Side-chain edits in a minibinder against riboflavin kinase

The target was riboflavin kinase from Rikenellaceae, possibly a single domain of it.

Target sequence: MVHKIRGKVVRGNSIGRKLGFPTANIPVAAEMPVQDGVYAAEVRVGGALYRAMVNIGTRPTVGDGAGRFAEANLFGFDGDIYGEPVAIFLLGYIRPERRFAGLDELRRQLADDRLAVIKYFNNVGL

Starting minibinder: MKEISASSFLMVQYYEALLEIGEKNGMSVKVSIEEILEFMEGKKKPDVAIDKDGKPFIALKRIQ

A model of the two together, with the target as the first chain:
Amino acid sequence: MVHKIRGKVVRGNSIGRKLGFPTANIPVAAEMPVQDGVYAAEVRVGGALYRAMVNIGTRPTVGDGAGRFAEANLFGFDGDIYGEPVAIFLLGYIRPERRFAGLDELRRQLADDRLAVIKYFNNVGL
Amino acid sequence: MKEISASSFLMVQYYEALLEIGEKNGMSVKVSIEEILEFMEGKKKPDVAIDKDGKPFIALKRIQ
Repeated sequence: MVHKIRGKVVRGNSIGRKLGFPTANIPVAAEMPVQDGVYAAEVRVGGALYRAMVNIGTRPTVGDGAGRFAEANLFGFDGDIYGEPVAIFLLGYIRPERRFAGLDELRRQLADDRLAVIKYFNNVGL
Repeated sequence: MKEISASSFLMVQYYEALLEIGEKNGMSVKVSIEEILEFMEGKKKPDVAIDKDGKPFIALKRIQ
């Protein structure tokens, strides 16, 4: 089943915008019937469609409640998406959420995830 | 644990920016996940620190 997530990209801090990271963060309804984890996806932004790696995550808060969000890393995107309306189309499930001991382990996992997403799109093209 | 809007993708992008600076300057980077989160929130900045052997490395320091 293909799930669609719509929203506006929440503001990153000024350093993130200055560095130009191609990552969008969008709130997701807590009741949306998708499993948390990493997906191969497509993201529509500014009339164009981009292949992406998307994480769906739910985090406990120390404040007024829990939040669920989609984080999309857009492949080949070179622009500013803060505040832009976006649509995310979840296509293939890659893995569930994982705990990491530190930044080096996390970085290695995300590199593997990116390769898995690329492989997903190559196979679908068959 | 404090609520964050950024996820692991963005966190690693910030970390890789520090690693690139370290590589260009011949310095290692020594930062934790918590420190990266504080950096992403604008509470910390990159700075140079000295290890026990007198060798410089990149760290994250609180903004005064």

Nothing was measured experimentally; all structures and binding effects here are computational predictions.

Round 1 changed the binder's glutamine 13 to phenylalanine, a probable impairment in predicted binding. From the first helix, Gln13 had rested against the target's Phe21 and hydrogen-bonded to its Thr23. The phenylalanine met the target's Pro22 instead, and two neighbours in the binder also lost contacts, Leu10 with Thr23 and Tyr14 with Phe21. A phenyl ring cannot replace an amide's hydrogen bond, and that loss, together with the looser packing nearby, may have been the cost in this design.

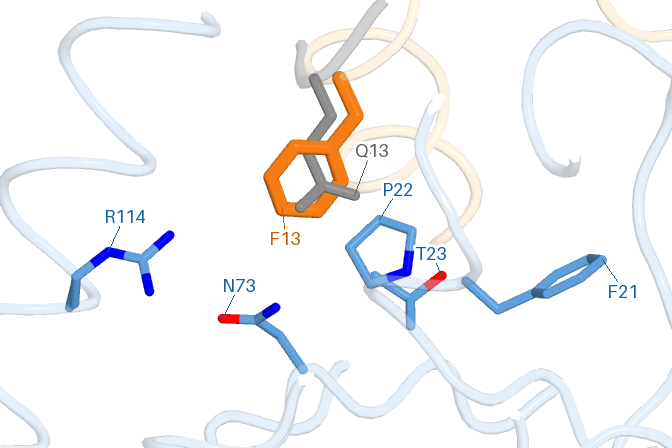
Glutamine 13 to phenylalanine, with the old side chain in gray, the new one in orange, and target residues including Phe21, Pro22 and Thr23 in blue. Dashes in these pictures mark polar contacts in a single prediction; some don't hold up in repeat predictions, and the text doesn't count them.

In round 2, isoleucine 36 to phenylalanine was predicted to be unfavorable for binding. This position in the binder's second helix lay against the target's Leu103 with either side chain, so the contacts did not explain the decline.

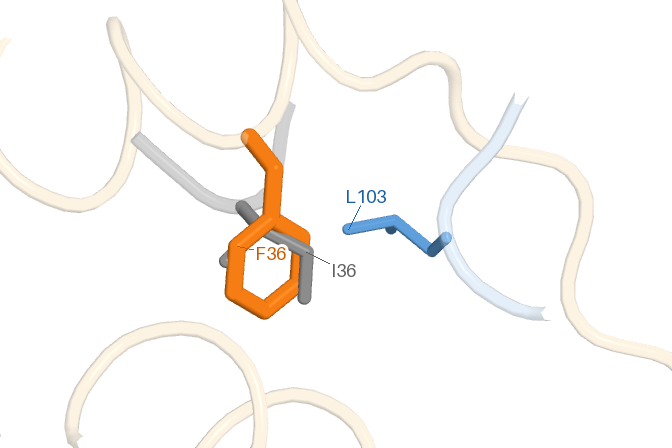
Isoleucine 36 to phenylalanine, beside the target's Leu103.

Once round 3 changed tyrosine 15 to phenylalanine, the modelled interaction weakened. Tyr15, on the binder's first helix, had lain against Leu103, Asp104 and Arg107 of a target helix and hydrogen-bonded to Asp104. The phenylalanine could not be placed reliably, but since the edit removed only the hydroxyl, the bond to Asp104 probably mattered.

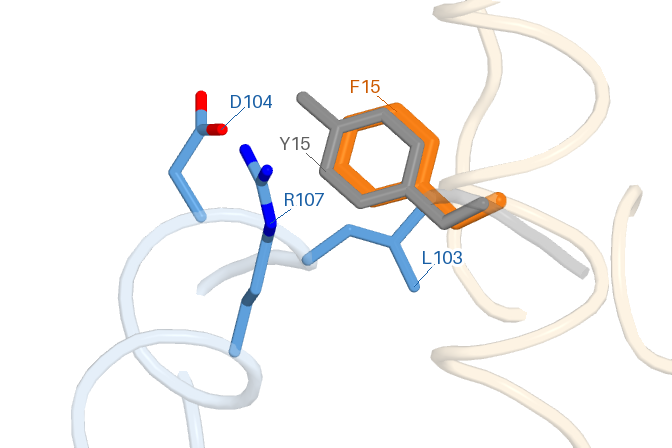
Tyrosine 15 to phenylalanine, with the target's Leu103, Asp104 and Arg107.

Round 4 combined valine 12 to leucine, glutamine 13 to tyrosine and tyrosine 14 to isoleucine, and according to the prediction this variant bound far worse than the running best. The binder's Val12 had sat among the target's Leu106, Arg107 and Leu110, while Gln13 had reached Phe21 and Thr23. Its Tyr14 had touched the target's Asn13, Gly16 and Phe21, hydrogen-bonding to Asn13 and the Gly16 backbone. The variant had no dependable pose, and the damage could not be assigned to any one edit.

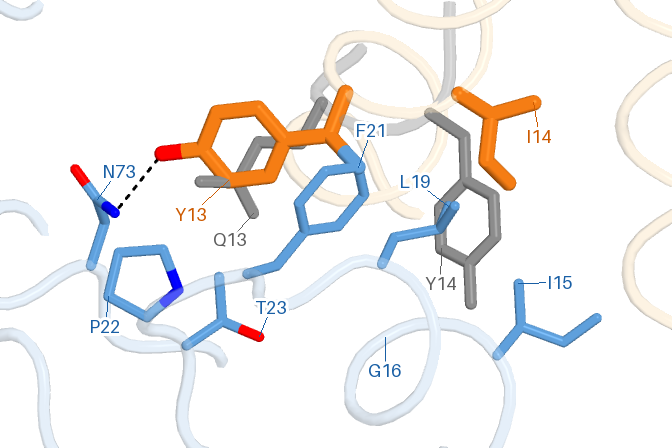
Glutamine 13 to tyrosine and tyrosine 14 to isoleucine, near the target's Gly16, Phe21 and Thr23.

Round 5 changed methionine 1 to tryptophan, tyrosine 14 to tryptophan and tyrosine 15 to serine, and the prediction was a large impairment. The binder's Met1 had made no lasting contact, and the positions of the new side chains were uncertain. Losing both tyrosines, with their hydrogen bonds to the target's Asn13, Gly16 and Asp104, seemed the likelier cause, although the edits were not separated.

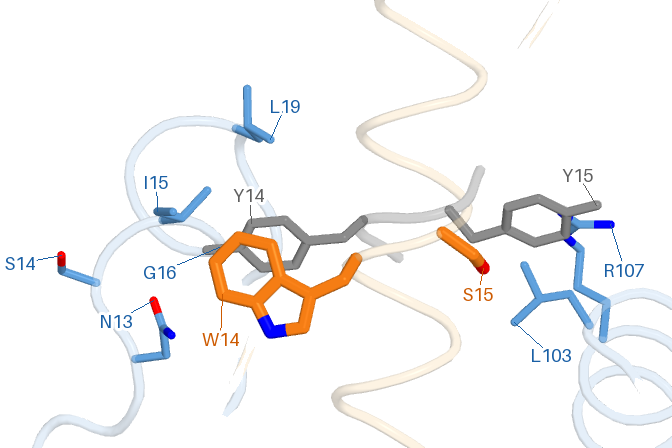
Tyrosine 14 to tryptophan and tyrosine 15 to serine, with the target's Asn13, Gly16, Leu103 and Arg107.

In round 6, glutamine 13 to isoleucine was computed to be unfavorable for binding. The model gave no trustworthy placement for the isoleucine. A branched hydrocarbon could not have kept the hydrogen bond to the target's Thr23, which may have contributed here.

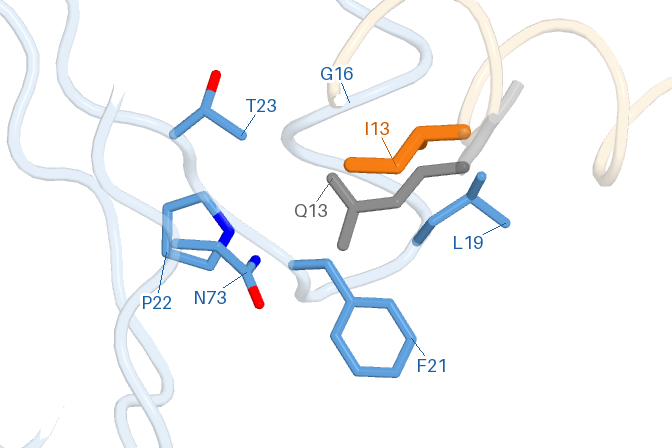
Glutamine 13 to isoleucine, near the target's Phe21, Pro22 and Thr23.

When round 7 changed phenylalanine 9 to leucine, the predicted interaction weakened sharply. Phe9, early in the binder's first helix, had nestled against the target's strand residues Met53, Val54, Asn55, Glu71 and Asn73 and the helical Leu110, with a backbone hydrogen bond to Glu71. Where the leucine sat was unclear. Leucine is also hydrophobic, so the site appeared to need the size and flat face of the ring.

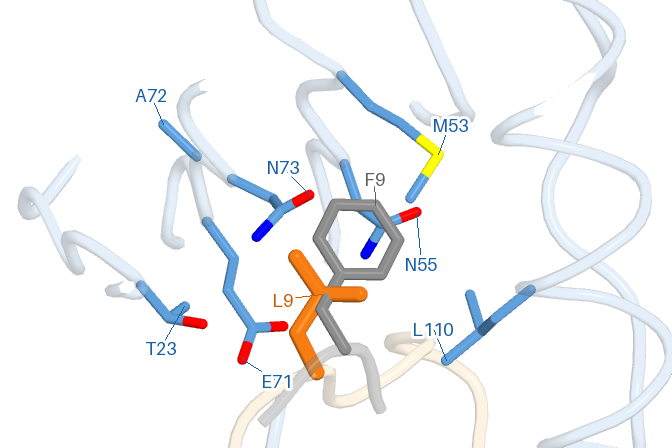
Phenylalanine 9 to leucine, among the target's Met53, Asn55, Glu71, Asn73 and Leu110.

Round 8 changed tyrosine 15 to tryptophan, and the variant was predicted to bind far worse than the running best. No reliable pose emerged. The indole is bulkier and carries its hydrogen-bond donor elsewhere, so it plausibly could not reproduce tyrosine's fit against the target's Leu103, Asp104 and Arg107. As in round 3, an aromatic ring alone did not seem sufficient.

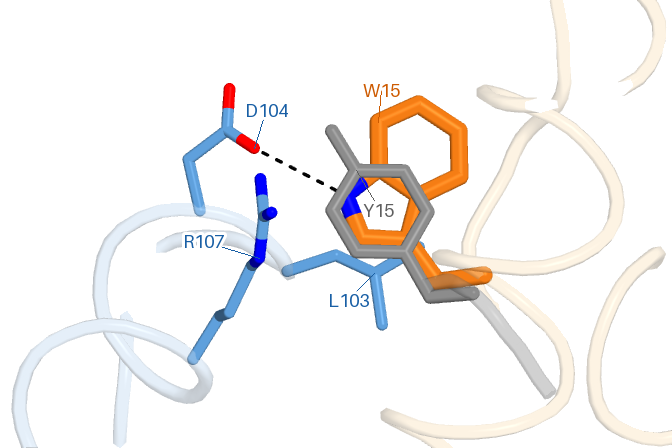
Tyrosine 15 to tryptophan, beside the target's Leu103, Asp104 and Arg107.

Round 9 brought together methionine 1 to leucine, glutamine 13 to tryptophan and glycine 42 to histidine, a probable impairment by the computation. Neither new loop residue, Leu1 or His42, held onto the target, whereas Gly42 had grazed the target's Asn13. Trp13 lay against the target's Leu19 and Phe21 without the bond to Thr23. The binder's Ser5 gained hydrogen bonds to the target's Asn55 and Glu97, but its Leu10 lost Phe21 and Thr23, and its Tyr14 lost Phe21. The losses resembled those of round 1, though the tryptophan was not tested alone.

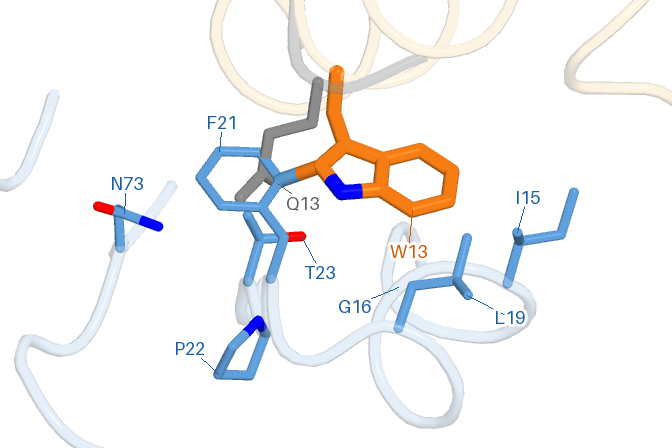
Glutamine 13 to tryptophan, with the target's Leu19, Phe21 and Thr23.

In round 10, phenylalanine 39 to histidine was unfavorable for predicted binding. Phe39, on the binder's second helix, had covered the target's Ile15, whereas the more polar histidine found no steady partner. Elsewhere the binder picked up contacts with the target's Leu19, Arg59 and Glu97, but its Leu10 left Thr23, its Met11 left Leu103, and its Tyr14 lost the hydrogen bond to Asn13. The hydrophobic contact with Ile15 may have helped seat this edge of the binder.

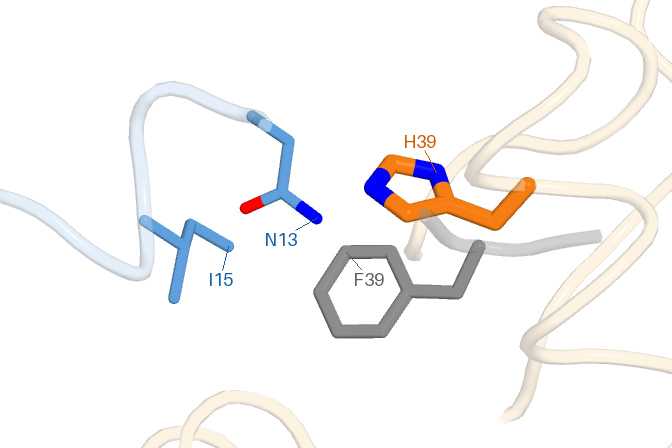
Phenylalanine 39 to histidine, near the target's Asn13 and Ile15.

Once round 11 introduced phenylalanine 9 to histidine, methionine 11 to isoleucine and valine 12 to glutamine, the computed interaction weakened greatly. The binder's Phe9 and Val12 had shared the target's Leu110, and Met11 had touched its Leu103. None of the replacements could be located with confidence. Putting polar groups against those hydrophobic side chains was a plausible cause, but each edit's share remained unknown.

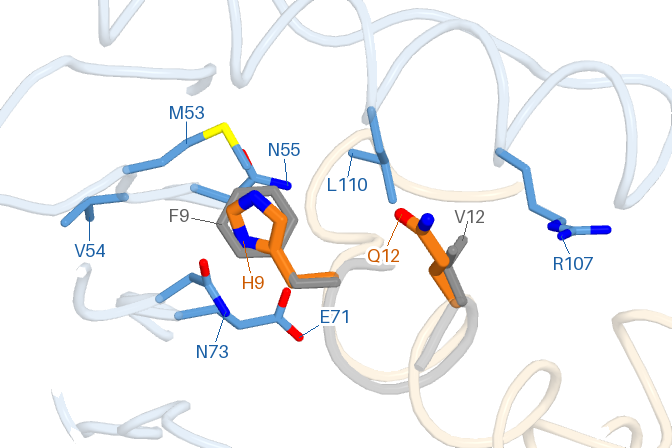
Phenylalanine 9 to histidine and valine 12 to glutamine, with the target's Met53, Glu71, Arg107 and Leu110.

Round 12 changed glutamate 3 to lysine, leucine 10 to alanine and isoleucine 36 to methionine, and according to the prediction the variant bound better than the running best, until then the starting design. The binder's Glu3 had made no steady contact, while Lys3 brushed the target's Arg99. Ala10 gave up leucine's packing against the target's Phe21 and Thr23 but kept the backbone hydrogen bond to Glu71, and Met36 stayed on Leu103. The binder's Val31 and Ile33 newly reached the target's Leu103 and Phe100, respectively, while its Tyr14 lost Phe21. The second helix may have settled more snugly, though no single edit could be credited. All three were carried forward.

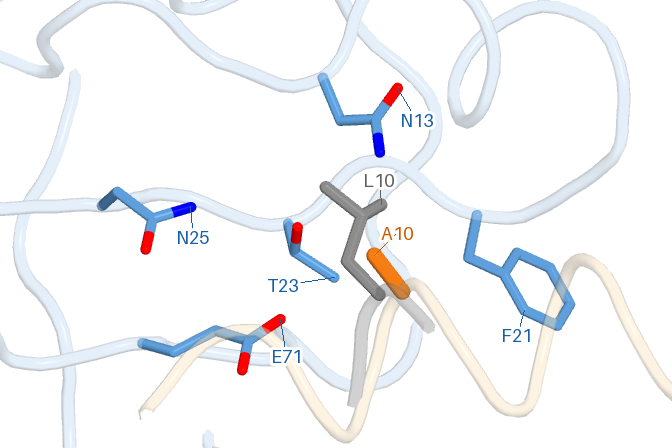
Leucine 10 to alanine, beside the target's Phe21, Thr23 and Glu71.

Round 13 changed serine 8 to proline, a probable improvement in modelled binding. In the running best, Ser8 had touched the target's Leu106 and made a backbone hydrogen bond to Glu71. Pro8 lost that bond, kept Leu106 and added Asn55. Nearby, the binder's Ala6 moved from the target's Phe69 to Arg59 and its Ala10 reached Thr23, while its Ile4 left Phe100 and its Ser7 lost a backbone bond to Glu71. Proline often suits the start of a helix, and its rigidity and added packing may have outweighed the lost bonds. The edit was kept.

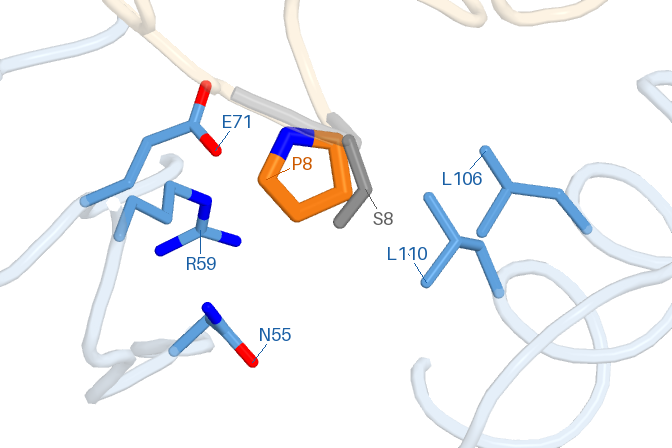
Serine 8 to proline, with the target's Asn55, Glu71 and Leu106.

In round 14, serine 7 to asparagine was predicted to be neutral for binding. From the loop before the binder's first helix, both side chains hydrogen-bonded to the target's Asn25. Asparagine also leaned on the target's Glu71, to no evident benefit, and serine stayed.

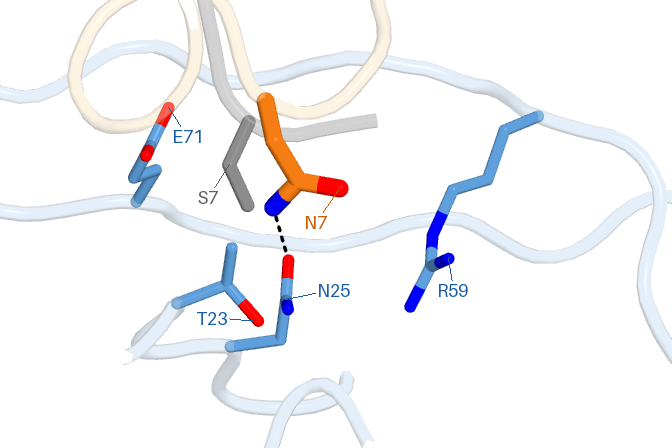
Serine 7 to asparagine, near the target's Asn25 and Glu71.

Once round 15 changed isoleucine 33 to tryptophan, the predicted interaction strengthened. Ile33, on the binder's second helix, had contacted the target's Phe100, Gly102 and Leu103, where a loop runs into a helix. Trp33 kept these and extended to Leu106, so the broad indole probably covered this hydrophobic patch more fully. The binder's Lys3 also gained a backbone-to-backbone hydrogen bond with Phe100, and its Ile4 met the target's Glu97 and Arg99, although its Ala10 lost Thr23 and its Val31 lost Leu103. This variant became the running best.

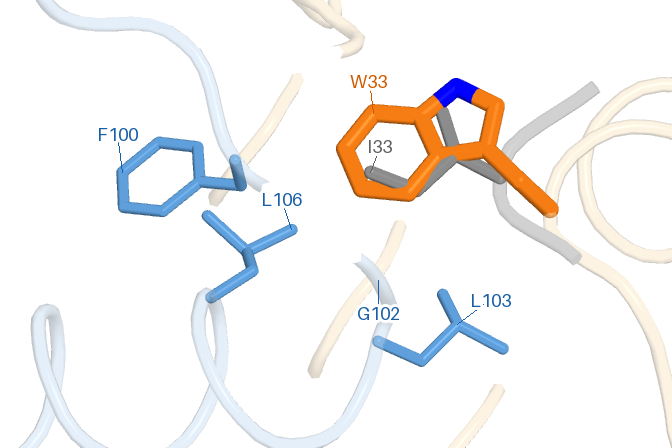
Isoleucine 33 to tryptophan, with the target's Phe100, Gly102, Leu103 and Leu106.

Round 16 changed glutamate 41 to asparagine, a probable wash in the prediction. Neither side chain at this position in the binder's second helix engaged the target consistently, which fitted the lack of effect. Glutamate was retained.

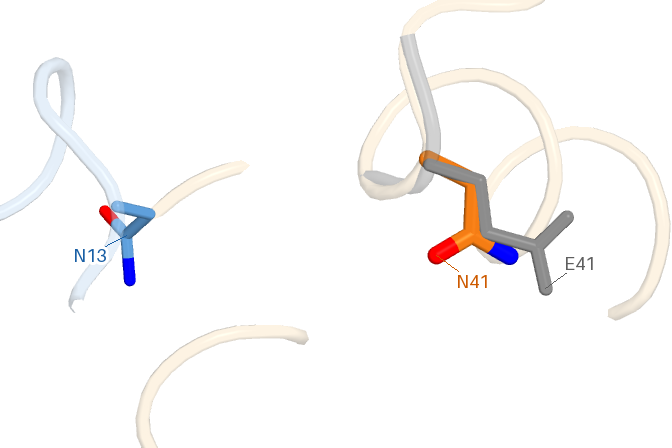
Glutamate 41 to asparagine, shown with the target's Asn13.

Round 17 repeated glutamine 13 to phenylalanine on the current running best, and it was computed to be neutral for binding. As in round 1, the ring exchanged the target's Phe21 and Thr23 for Pro22. This time no contacts were lost elsewhere, and the binder's Ser7 hydrogen-bonded to the target's Arg59, its Tyr14 reached Pro22 and its Met40 leaned on Asn13. Those gains may have offset the missing hydrogen bond, suggesting that the value of Gln13 depended on its surroundings. The edit was not kept.

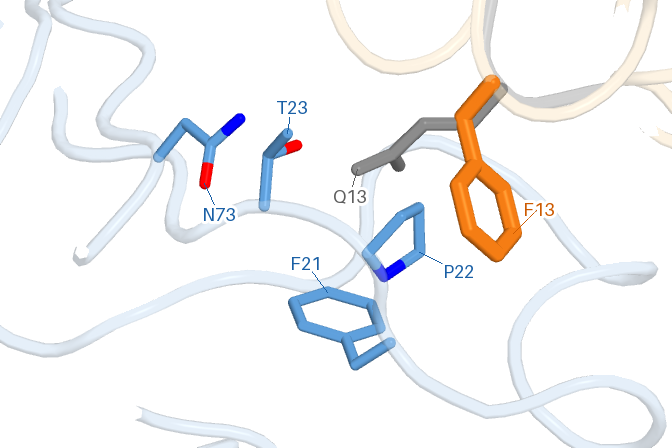
Glutamine 13 to phenylalanine, beside the target's Phe21, Pro22, Thr23 and Asn73.

The best design overall came from round 15 and carried glutamate 3 to lysine, serine 8 to proline, leucine 10 to alanine, isoleucine 33 to tryptophan and isoleucine 36 to methionine. It was predicted to bind far better than the starting design, and its interface was modelled with confidence.

Final minibinder: MKKISASPFAMVQYYEALLEIGEKNGMSVKVSWEEMLEFMEGKKKPDVAIDKDGKPFIALKRIQ

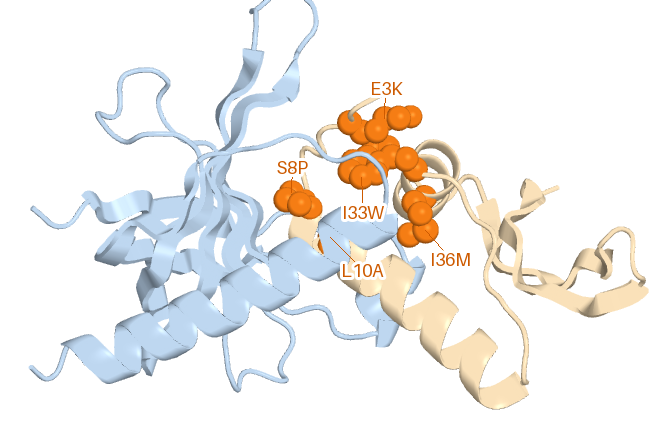
The whole final complex, with the target in pale blue, the binder in pale orange and the side chains that differ from the start as orange spheres.

The predictions favored a binder whose first helix carried the interface: phenylalanine at 9 against the target's strands, and tyrosine at 15, with both ring and hydroxyl, against the target's Leu103, Asp104 and Arg107. The best design also kept a compact hydrophobic Val12 and a hydrogen-bonding Tyr14, both changed only in combinations, and Glu16, whose salt bridge to the target's Arg107 went untested. Nothing surpassed glutamine at binder position 13, though phenylalanine matched it in the later design.

Around that core, the predictions favored proline at 8, a large aromatic at 33 over the target's Phe100, Leu103 and Leu106, and a hydrophobic ring at 39 against its Ile15. The binder's Lys3, Ala10 and Met36 were supported only as a set. The edits to avoid, on these predictions, were leucine for the ring at 9, other aromatics at 15, phenylalanine at 36, histidine at 39, and replacing several of the first helix's contact residues at once.